Any binder for this site on a bacterial cupin 2 conserved barrel domain-containing protein has to deal with mixed chemistry. Methionines and aromatic rings lie among acidic side chains, on strands and loops whose backbone also offers hydrogen-bonding partners. The problem is to cover the greasy parts while satisfying the polar ones.

Target sequence: MEMKEFYYENGIRVSLFNLDHKAVPFHFHQTVSDMIYCSKGSIKIELPEIGGLYKVATGNVFQIPPRVKHRFANGEENGQASRYVLLQLGCFDIEFLDDTSSLQDMLKETELKLDSSTPVYIENRKDEILTLANKFSRNKPDVLTNEENNDVVEALKLFASEGITSPYPDKRAVIA

Starting sequence of the 76-residue minibinder: SEVDEPRIMFGDQLLMNLERKVRRSGNRDFERRFRDIERTFERIKRNPRATKREFKDVMDAMIDLNEEVEEFLRRQ

Structure prediction before any mutation:
């Protein structure tokens, strides 16, 4: 697992993850909205509160609202590492879950109030996100490879140009 | 230790970002608080008996200091 944070200013945090056999363990954020873009392989997202398992393939985006418990894992079984770009909006916080054996208690709230997670700041911050995409396109952060930086620039442009579709509440197919 | 590798990686990343902001602030009180947090986190990483509570407390301290440093920088 590699985790690369290269920007966190004024409630905009940008990071990149390369996942192999280790997962980002179950956690949630009180105030942060997560937006991910899978740039390589696939990302398996586990949402115990709705009994959901999603596979986010290369080229696709996924949103996780604040206060939703989630886990990120590599969706590839062939030993290929997967990559995603993470954009987080809000004042960053993280709460790791201590007892993952209690997943059934975490599933009690299967009907999530996704409408309350619509961030007003996304509309007001599109120009900031595009400005960051242009900044990184012209001046790559040292921690990123050229390929990784291209993935970040593409992700930020996509996040700024399209309304991000959340699968919440998602009754569509769940892929294990 | 109750503190696994992914938790340590999150702590390392938050600590690195916080150090950059603290240096940019030029504020000696922030620098002292940062060094205390850094020492605490390094002790947690080396302690085979480190608890999830100790990790949570140092992570919360990083998050709290970051909010204070960012507010300070906005007022500059």
């Amino acid at each position: 697992m590699e985790m690369k944070e290269f920007y966190y200013e004024n409630g905009i945090r940008v990071s990149l993850f390369n996942l192999d056999h280790k997962a980002v363990p179950f956690h949630f954020h009180q105030t942060v909205s997560d937006m991910i873009y899978c740039s390589k392989g696939s990302i398996k997202i586990e949402l115990p509160e709705i009994g959901g398992l999603y596979k986010v393939a290369t080229g696709n985006v996924f949103q996780i609202p604040p206060r939703v418990k989630h886990r990120f894992a590599n969706g590839e079984e062939n030993g290929q590492a997967s990559r995603y770009v993470l954009l987080q909006l809000g004042c960053f916080d993280i709460e790791f879950l201590d007892d993952t054996s209690s997943l059934q208690d975490m599933l009690k709230e299967t009907e999530l109030k996704l409408d309350s997670s619509t961030p007003v700041y996304i509309e007001n911050r599109k120009d900031e996100i595009l400005t960051l995409a242009n900044k990184f396109s012209r001046n790559k952060p040292d921690v990123l490879t050229n390929e990784e930086n291209n993935d970040v620039v593409e992700a930020l442009k996509l996040f700024a140009s399209e309304g991000i579709t959340s699968p919440y509440p998602d009754k569509r197919a769940v892929i294990a | 230790s109750e503190v696994d590798e992914p938790r340590i990686m999150f702590g390392d990343q938050l600590l690195m970002n916080l150090e950059r902001k603290v240096r940019r602030s030029g504020n000696r009180d922030f620098e002292r608080r940062f060094r205390d947090i850094e020492r605490t986190f390094e002790r947690i990483k080396r302690n085979p008996r480190a608890t999830k509570r100790e990790f949570k407390d140092v992570m919360d301290a990083m998050i709290d200091l970051n909010e204070e440093v960012e507010e300070f920088l906005r007022r500059q």

Every structure and every change in binding described here is a model's prediction, not an experimental observation.

The binder meets the target with helices 1 and 3. Each step makes its swaps in the reference, the best design so far, and is compared with it. Target residues are marked as such; all others are the binder's.

The first step, L14W with N17F, ranks far worse. In the reference, L14 rests on target F92 and N17 on target E5 and Y8, whereas the variant cannot be placed with any confidence. Two large rings on neighbouring turns of helix 1 may be more than this surface can accommodate.

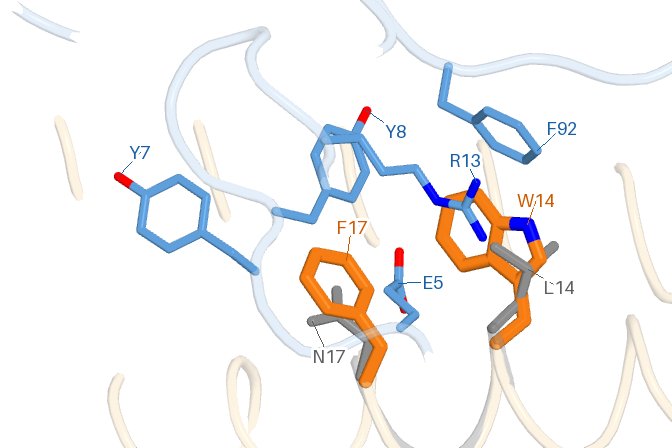
N17F and L14W laid onto the earlier pose near target E5, Y8 and F92, with old side chains gray, new ones orange and target residues blue. Each close-up shows one of several predicted models, with close polar atoms joined by dashes; the description keeps to bonds found in a majority of the models.

R7Q with I63M comes out behind in the prediction. R7 lies against target F96 and hydrogen-bonds to the backbone of target L97, while I63 touches target D93. The variant docks differently, with Q7 grazing target E5 and R13, and M63 on target M1 and K22. Losing arginine's long reach may release the original pose, though either swap could be responsible.

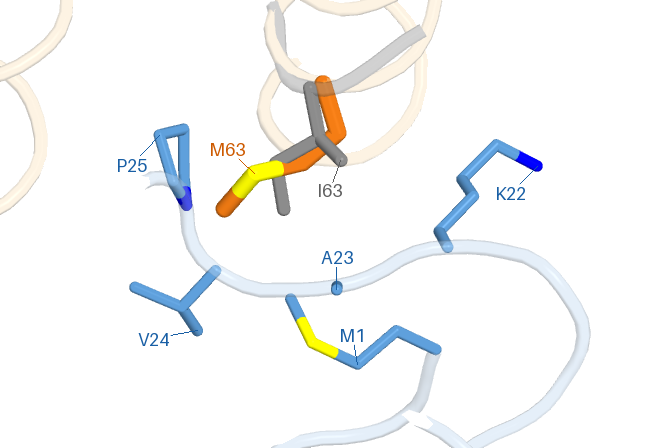
I63M near target M1, K22 and P25, with the old binder laid onto the new pose.

Q13N with N17T ranks better and becomes the reference. The shorter amide at 13 keeps the hydrogen bond to the backbone of target M3, gives up the one to target E5 and packs against that residue instead. T17 preserves the contacts with target E5 and Y8. On helix 3, N66 gains target Y8 and E70 bonds to the backbone of target N10, suggesting that compact side chains let the binder settle more closely.

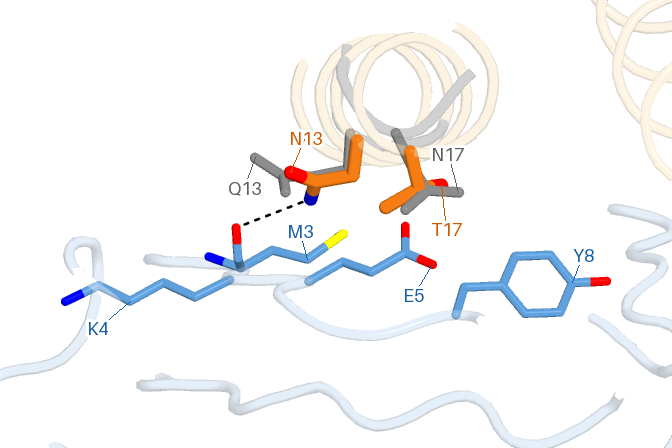
Q13N and N17T beside target M3, K4, E5 and Y8.

N13K with R24Y falls far behind in the prediction. K13 touches target M3 without asparagine's backbone hydrogen bond. Y24, being uncharged, cannot reproduce the salt bridge from R24 to target E9 and finds no lasting partner. Either loss could contribute.

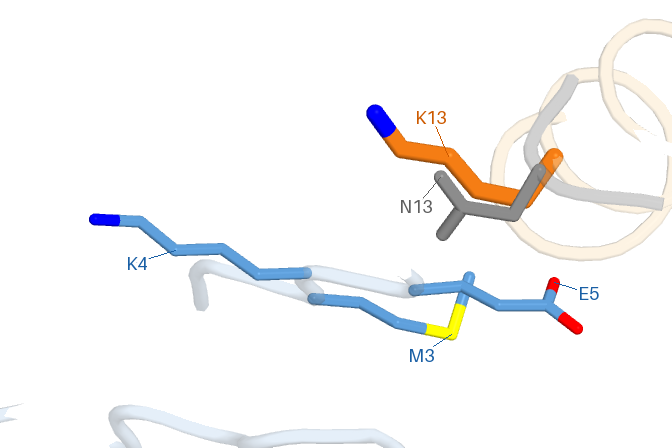
N13K beside target M3, K4 and E5.

E5K with E71D ranks about level, so the reference stays. The charge reversal removes the salt bridge between binder E5 and target K22, and the pose changes. Position 71 has no persistent contact with either acid. The bridge appears dispensable, although the new pose clouds the comparison.

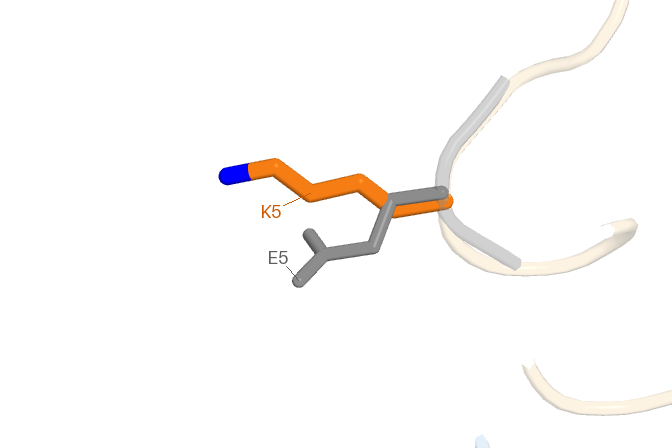
E5K, with the old binder laid onto the new pose and no target residue close enough to be drawn.

F10W with N13E ranks far worse. F10 sits in a hydrophobic patch formed by target M3, F17, V24, I94 and F96. The larger W10 leaves target V24 and reaches target R13 and F92. Meanwhile, E13 loses the backbone hydrogen bond and puts a negative charge beside target E5. Crowding and repulsion are both plausible costs.

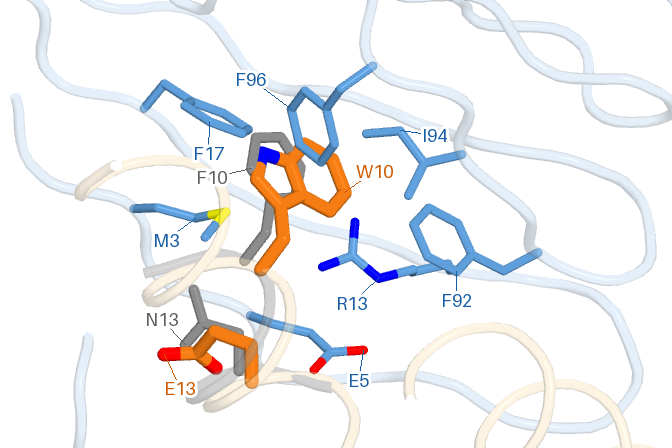
F10W and N13E among target M3, E5, R13, F17, F92, I94 and F96.

K52S with K56Q comes out ahead in the prediction and is carried forward. K52 bonds to the backbone of target D98, and S52 also finds a hydrogen bond to that residue. Q56 trades a salt bridge with target E95 for hydrogen bonds to the backbone of target I94 and F96. R7 gains target P25 and a salt bridge to target D98, while N66 and E70 lose the contacts gained earlier. Neutral polar groups may fit this loop more precisely than flexible lysines, despite its acidity.

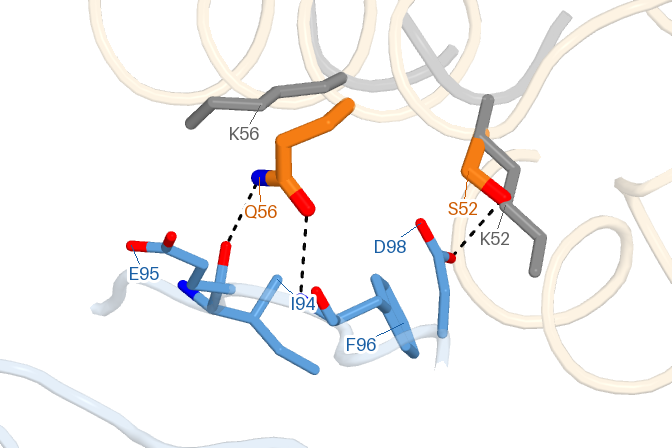
K56Q and K52S along target I94, E95, F96 and D98.

R7L with N13V ranks worse. Neither new side chain can form hydrogen bonds, so the polar links from R7 to target L97 and D98, and from N13 to target M3, disappear. The binder shifts, placing L7 on target M3 and E5, and V13 on target I94 and F96. Those polar links probably help set the register of helix 1.

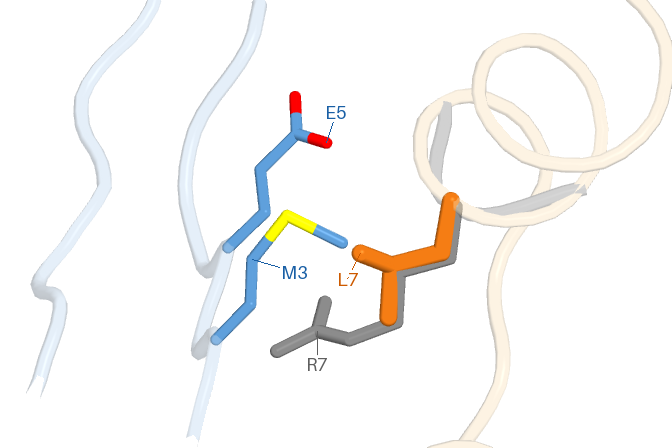
R7L near target M3 and E5, with the old binder laid onto the new pose.

With F10D and R24K, the design comes out far behind in the prediction. The pose changes, and D10 pairs with target R13 and touches target F92 in place of phenylalanine's broad hydrophobic contact. K24 remains positive but loses target E9. A carboxylate is presumably costly in so greasy a patch, though the lost salt bridge may also count.

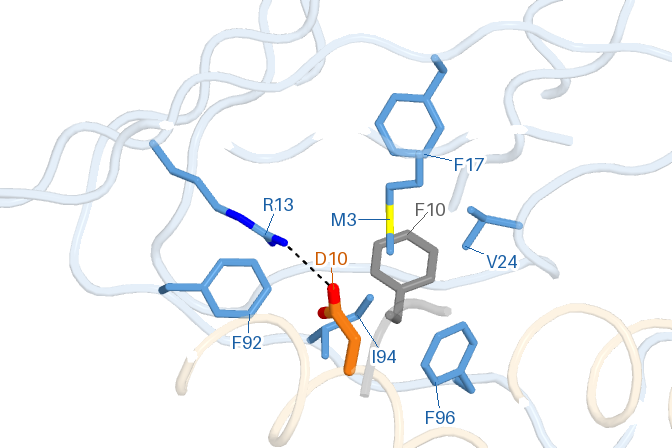
F10D among target M3, R13, F17, V24, F92, I94 and F96.

E5A with P6G ranks worse. A5 only brushes target K22, the former salt-bridge partner, and G6 hardly reaches target M1 and P25, against which proline packs. Small gains elsewhere do not compensate. Since E5K is tolerated, suspicion falls on the loss of proline's rigid, nonpolar ring.

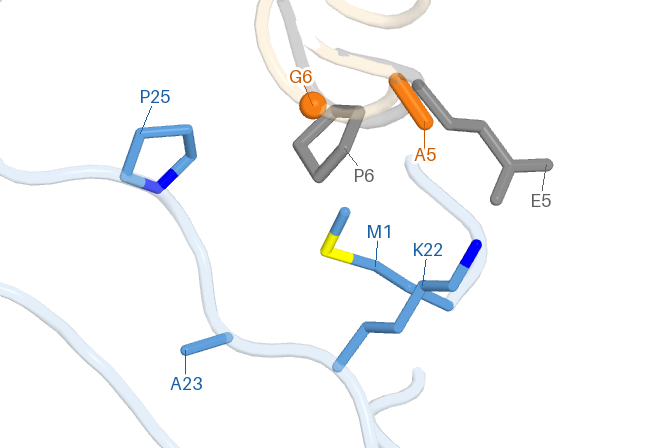
P6G and E5A near target M1, K22, A23 and P25.

L14M with I63R holds even in the prediction and is not kept. M14 retains target F92 and adds target Y8, and R63 touches target D93 as isoleucine does, without forming a salt bridge. E70 regains its bond to the backbone of target N10 but nears the like charge of target E9, and K21 stops packing on target Y8. The gains and losses may simply cancel.

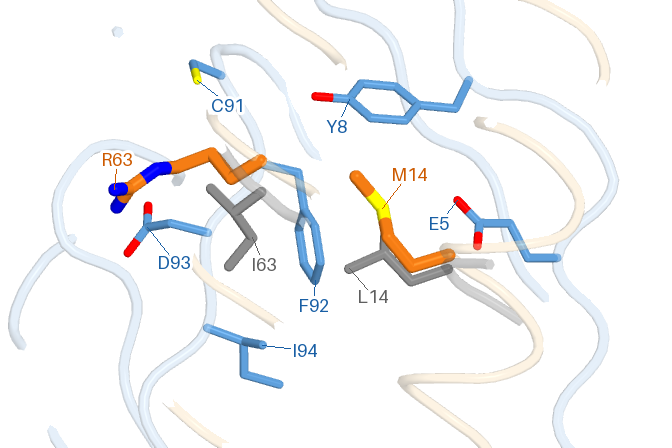
L14M and I63R near target E5, Y8, C91, F92, D93 and I94.

S52T with D60S comes out behind in the prediction. T52 keeps the hydrogen bond to target D98 and adds packing there, while position 60 loses a marginal contact with target I94. However, R7 loses target P25 and its salt bridge to target D98. The extra methyl group may disturb the arrangement around that aspartate.

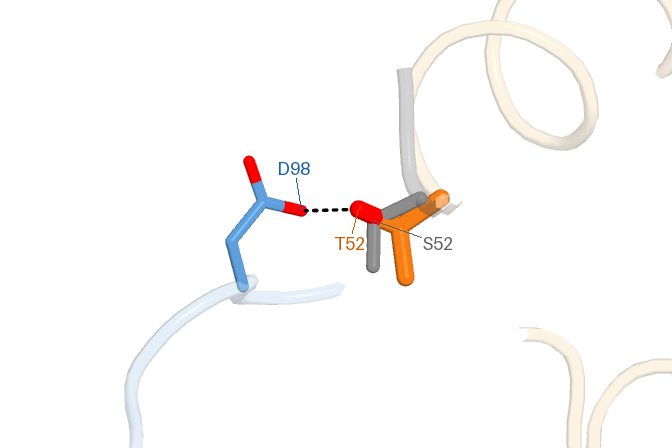
S52T beside target D98.

M9I with F10I ranks better and becomes the reference. I9 keeps target M1 and M3 but leaves target E2. I10 covers target M1, M3 and F96, giving up the ring's contacts with target F17, V24 and I94. Further along, N13 bonds to the backbone of target E5, T17 bonds to that same residue, and N66 packs on target Y8. Smaller hydrophobes may seat the helix better against the strand, so a narrower contact need not be a poorer one.

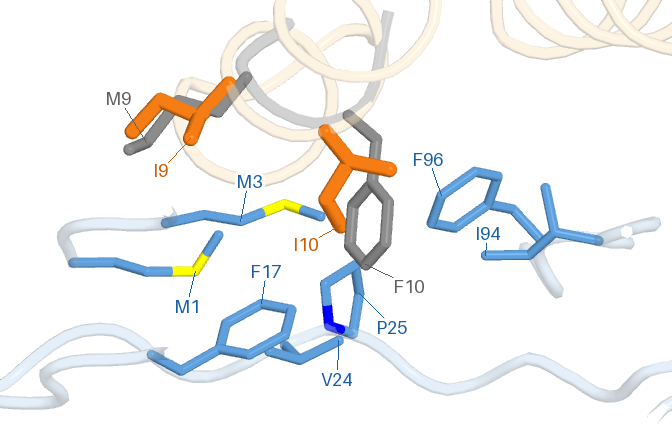
F10I and M9I among target M1, M3, F17, V24, P25, I94 and F96.

I10Q with M59Q ranks worse. Q10 touches target M3, I94 and F96 and hydrogen-bonds to target R13. Q59 turns a faint contact into a bond to the backbone of target I94. Yet R7 loses target P25 and L97, and P6 moves from target M1 to P25. The new hydrogen bonds perhaps fail to repay the cost of bringing amides into a hydrophobic region.

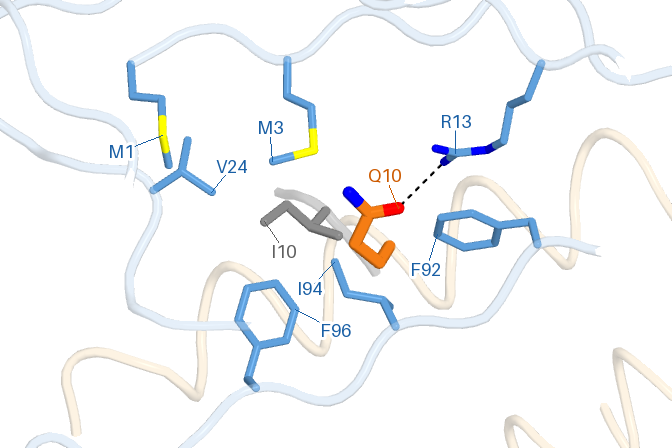
I10Q among target M1, M3, R13, V24, F92, I94 and F96.

N13K with K21R leaves the prediction about unchanged, and the reference stands. R21 packs on target Y8 and bonds to its backbone just as lysine does. K13 keeps only its packing on target M3, a residue that I9 and I10 now lose. Lysine at 13 is thus tolerable here, which points to R24Y as the likelier cause of the earlier large drop, although the background differs.

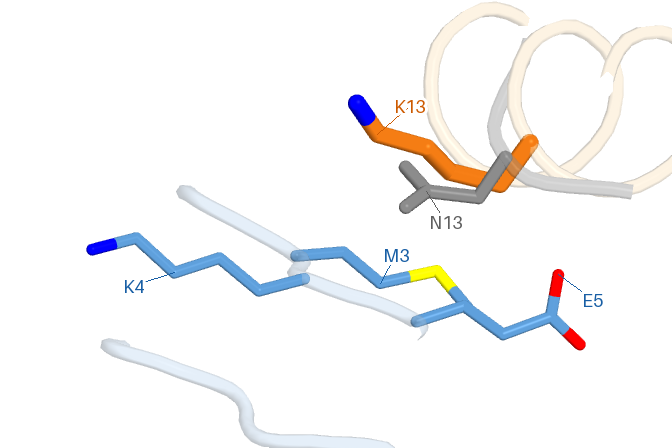
N13K next to target M3, K4 and E5.

P6D with L14R comes out far behind in the prediction. In the reference, P6 packs on target M1 and K22, and L14 on target F92; the variant yields no reliable pose. Both swaps put a charge where a nonpolar side chain sits, and their effects cannot be separated.

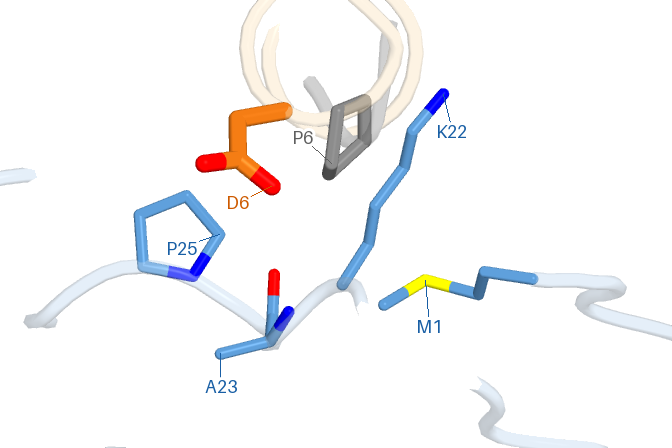
P6D near target M1, K22, A23 and P25.

R7H with N13F ranks far worse. H7 still touches target P25 and F96 but misses the backbone of target L97. F13 lies over target M3, K4 and E5 without asparagine's hydrogen bonds, and S52 loses its bond to target D98. A new salt bridge from D4 to target K22 does not make up the difference. Packing seems a poor substitute for these polar links taken together.

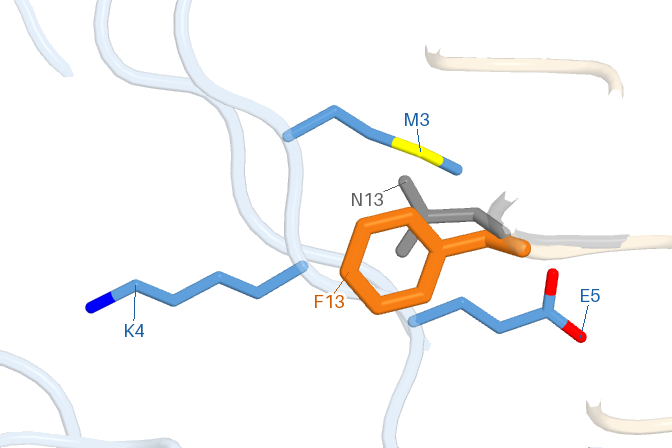
N13F beside target M3, K4 and E5.

The best design overall carries M9I, F10I, Q13N, N17T, K52S and K56Q. It ranks far better than the start, and its interface is predicted with confidence.

Its sequence: SEVDEPRIIIGDNLLMTLERKVRRSGNRDFERRFRDIERTFERIKRNPRATSREFQDVMDAMIDLNEEVEEFLRRQ

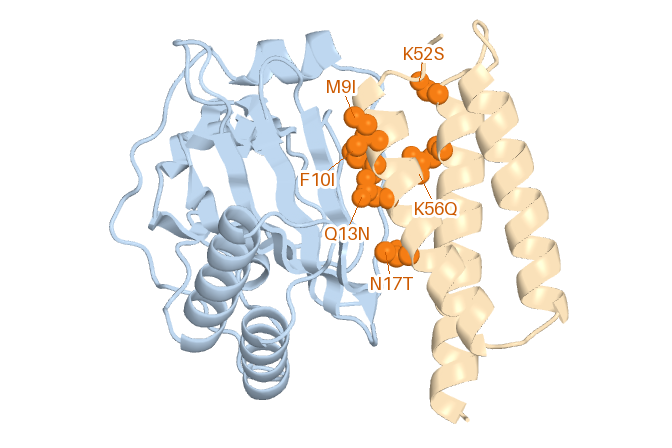
The final complex, with the target pale blue, the binder pale orange and side chains that differ from the start shown as orange spheres.

The predictions favor a binder with a moderately sized hydrophobic centre: P6, I9 and I10 around target M1 and M3, I10 and F55 on target F96, and leucine or methionine at 14 on target F92. Around it they favor compact, neutral hydrogen-bonding groups, with N13 and T17 along the strand at target M3 and E5, and S52 and Q56 along the loop from target I94 to D98. Long basic side chains suit the edges: R7 reaches the backbone of target L97, lysine or arginine at 21 meets target Y8, and R24 pairs with target E9.

Because the swaps come in pairs, the warnings apply to combinations more surely than to single residues. The predictions argue against tryptophan or polar groups at 10, large rings at 13, 14 or 17, a charge at 6 or 14, an acid at 13 beside target E5, and any replacement of P6, R7 or R24 of the kinds tried. For this acidic target, they favor close fit and hydrogen bonds to the backbone over simply adding bulk or positive charge.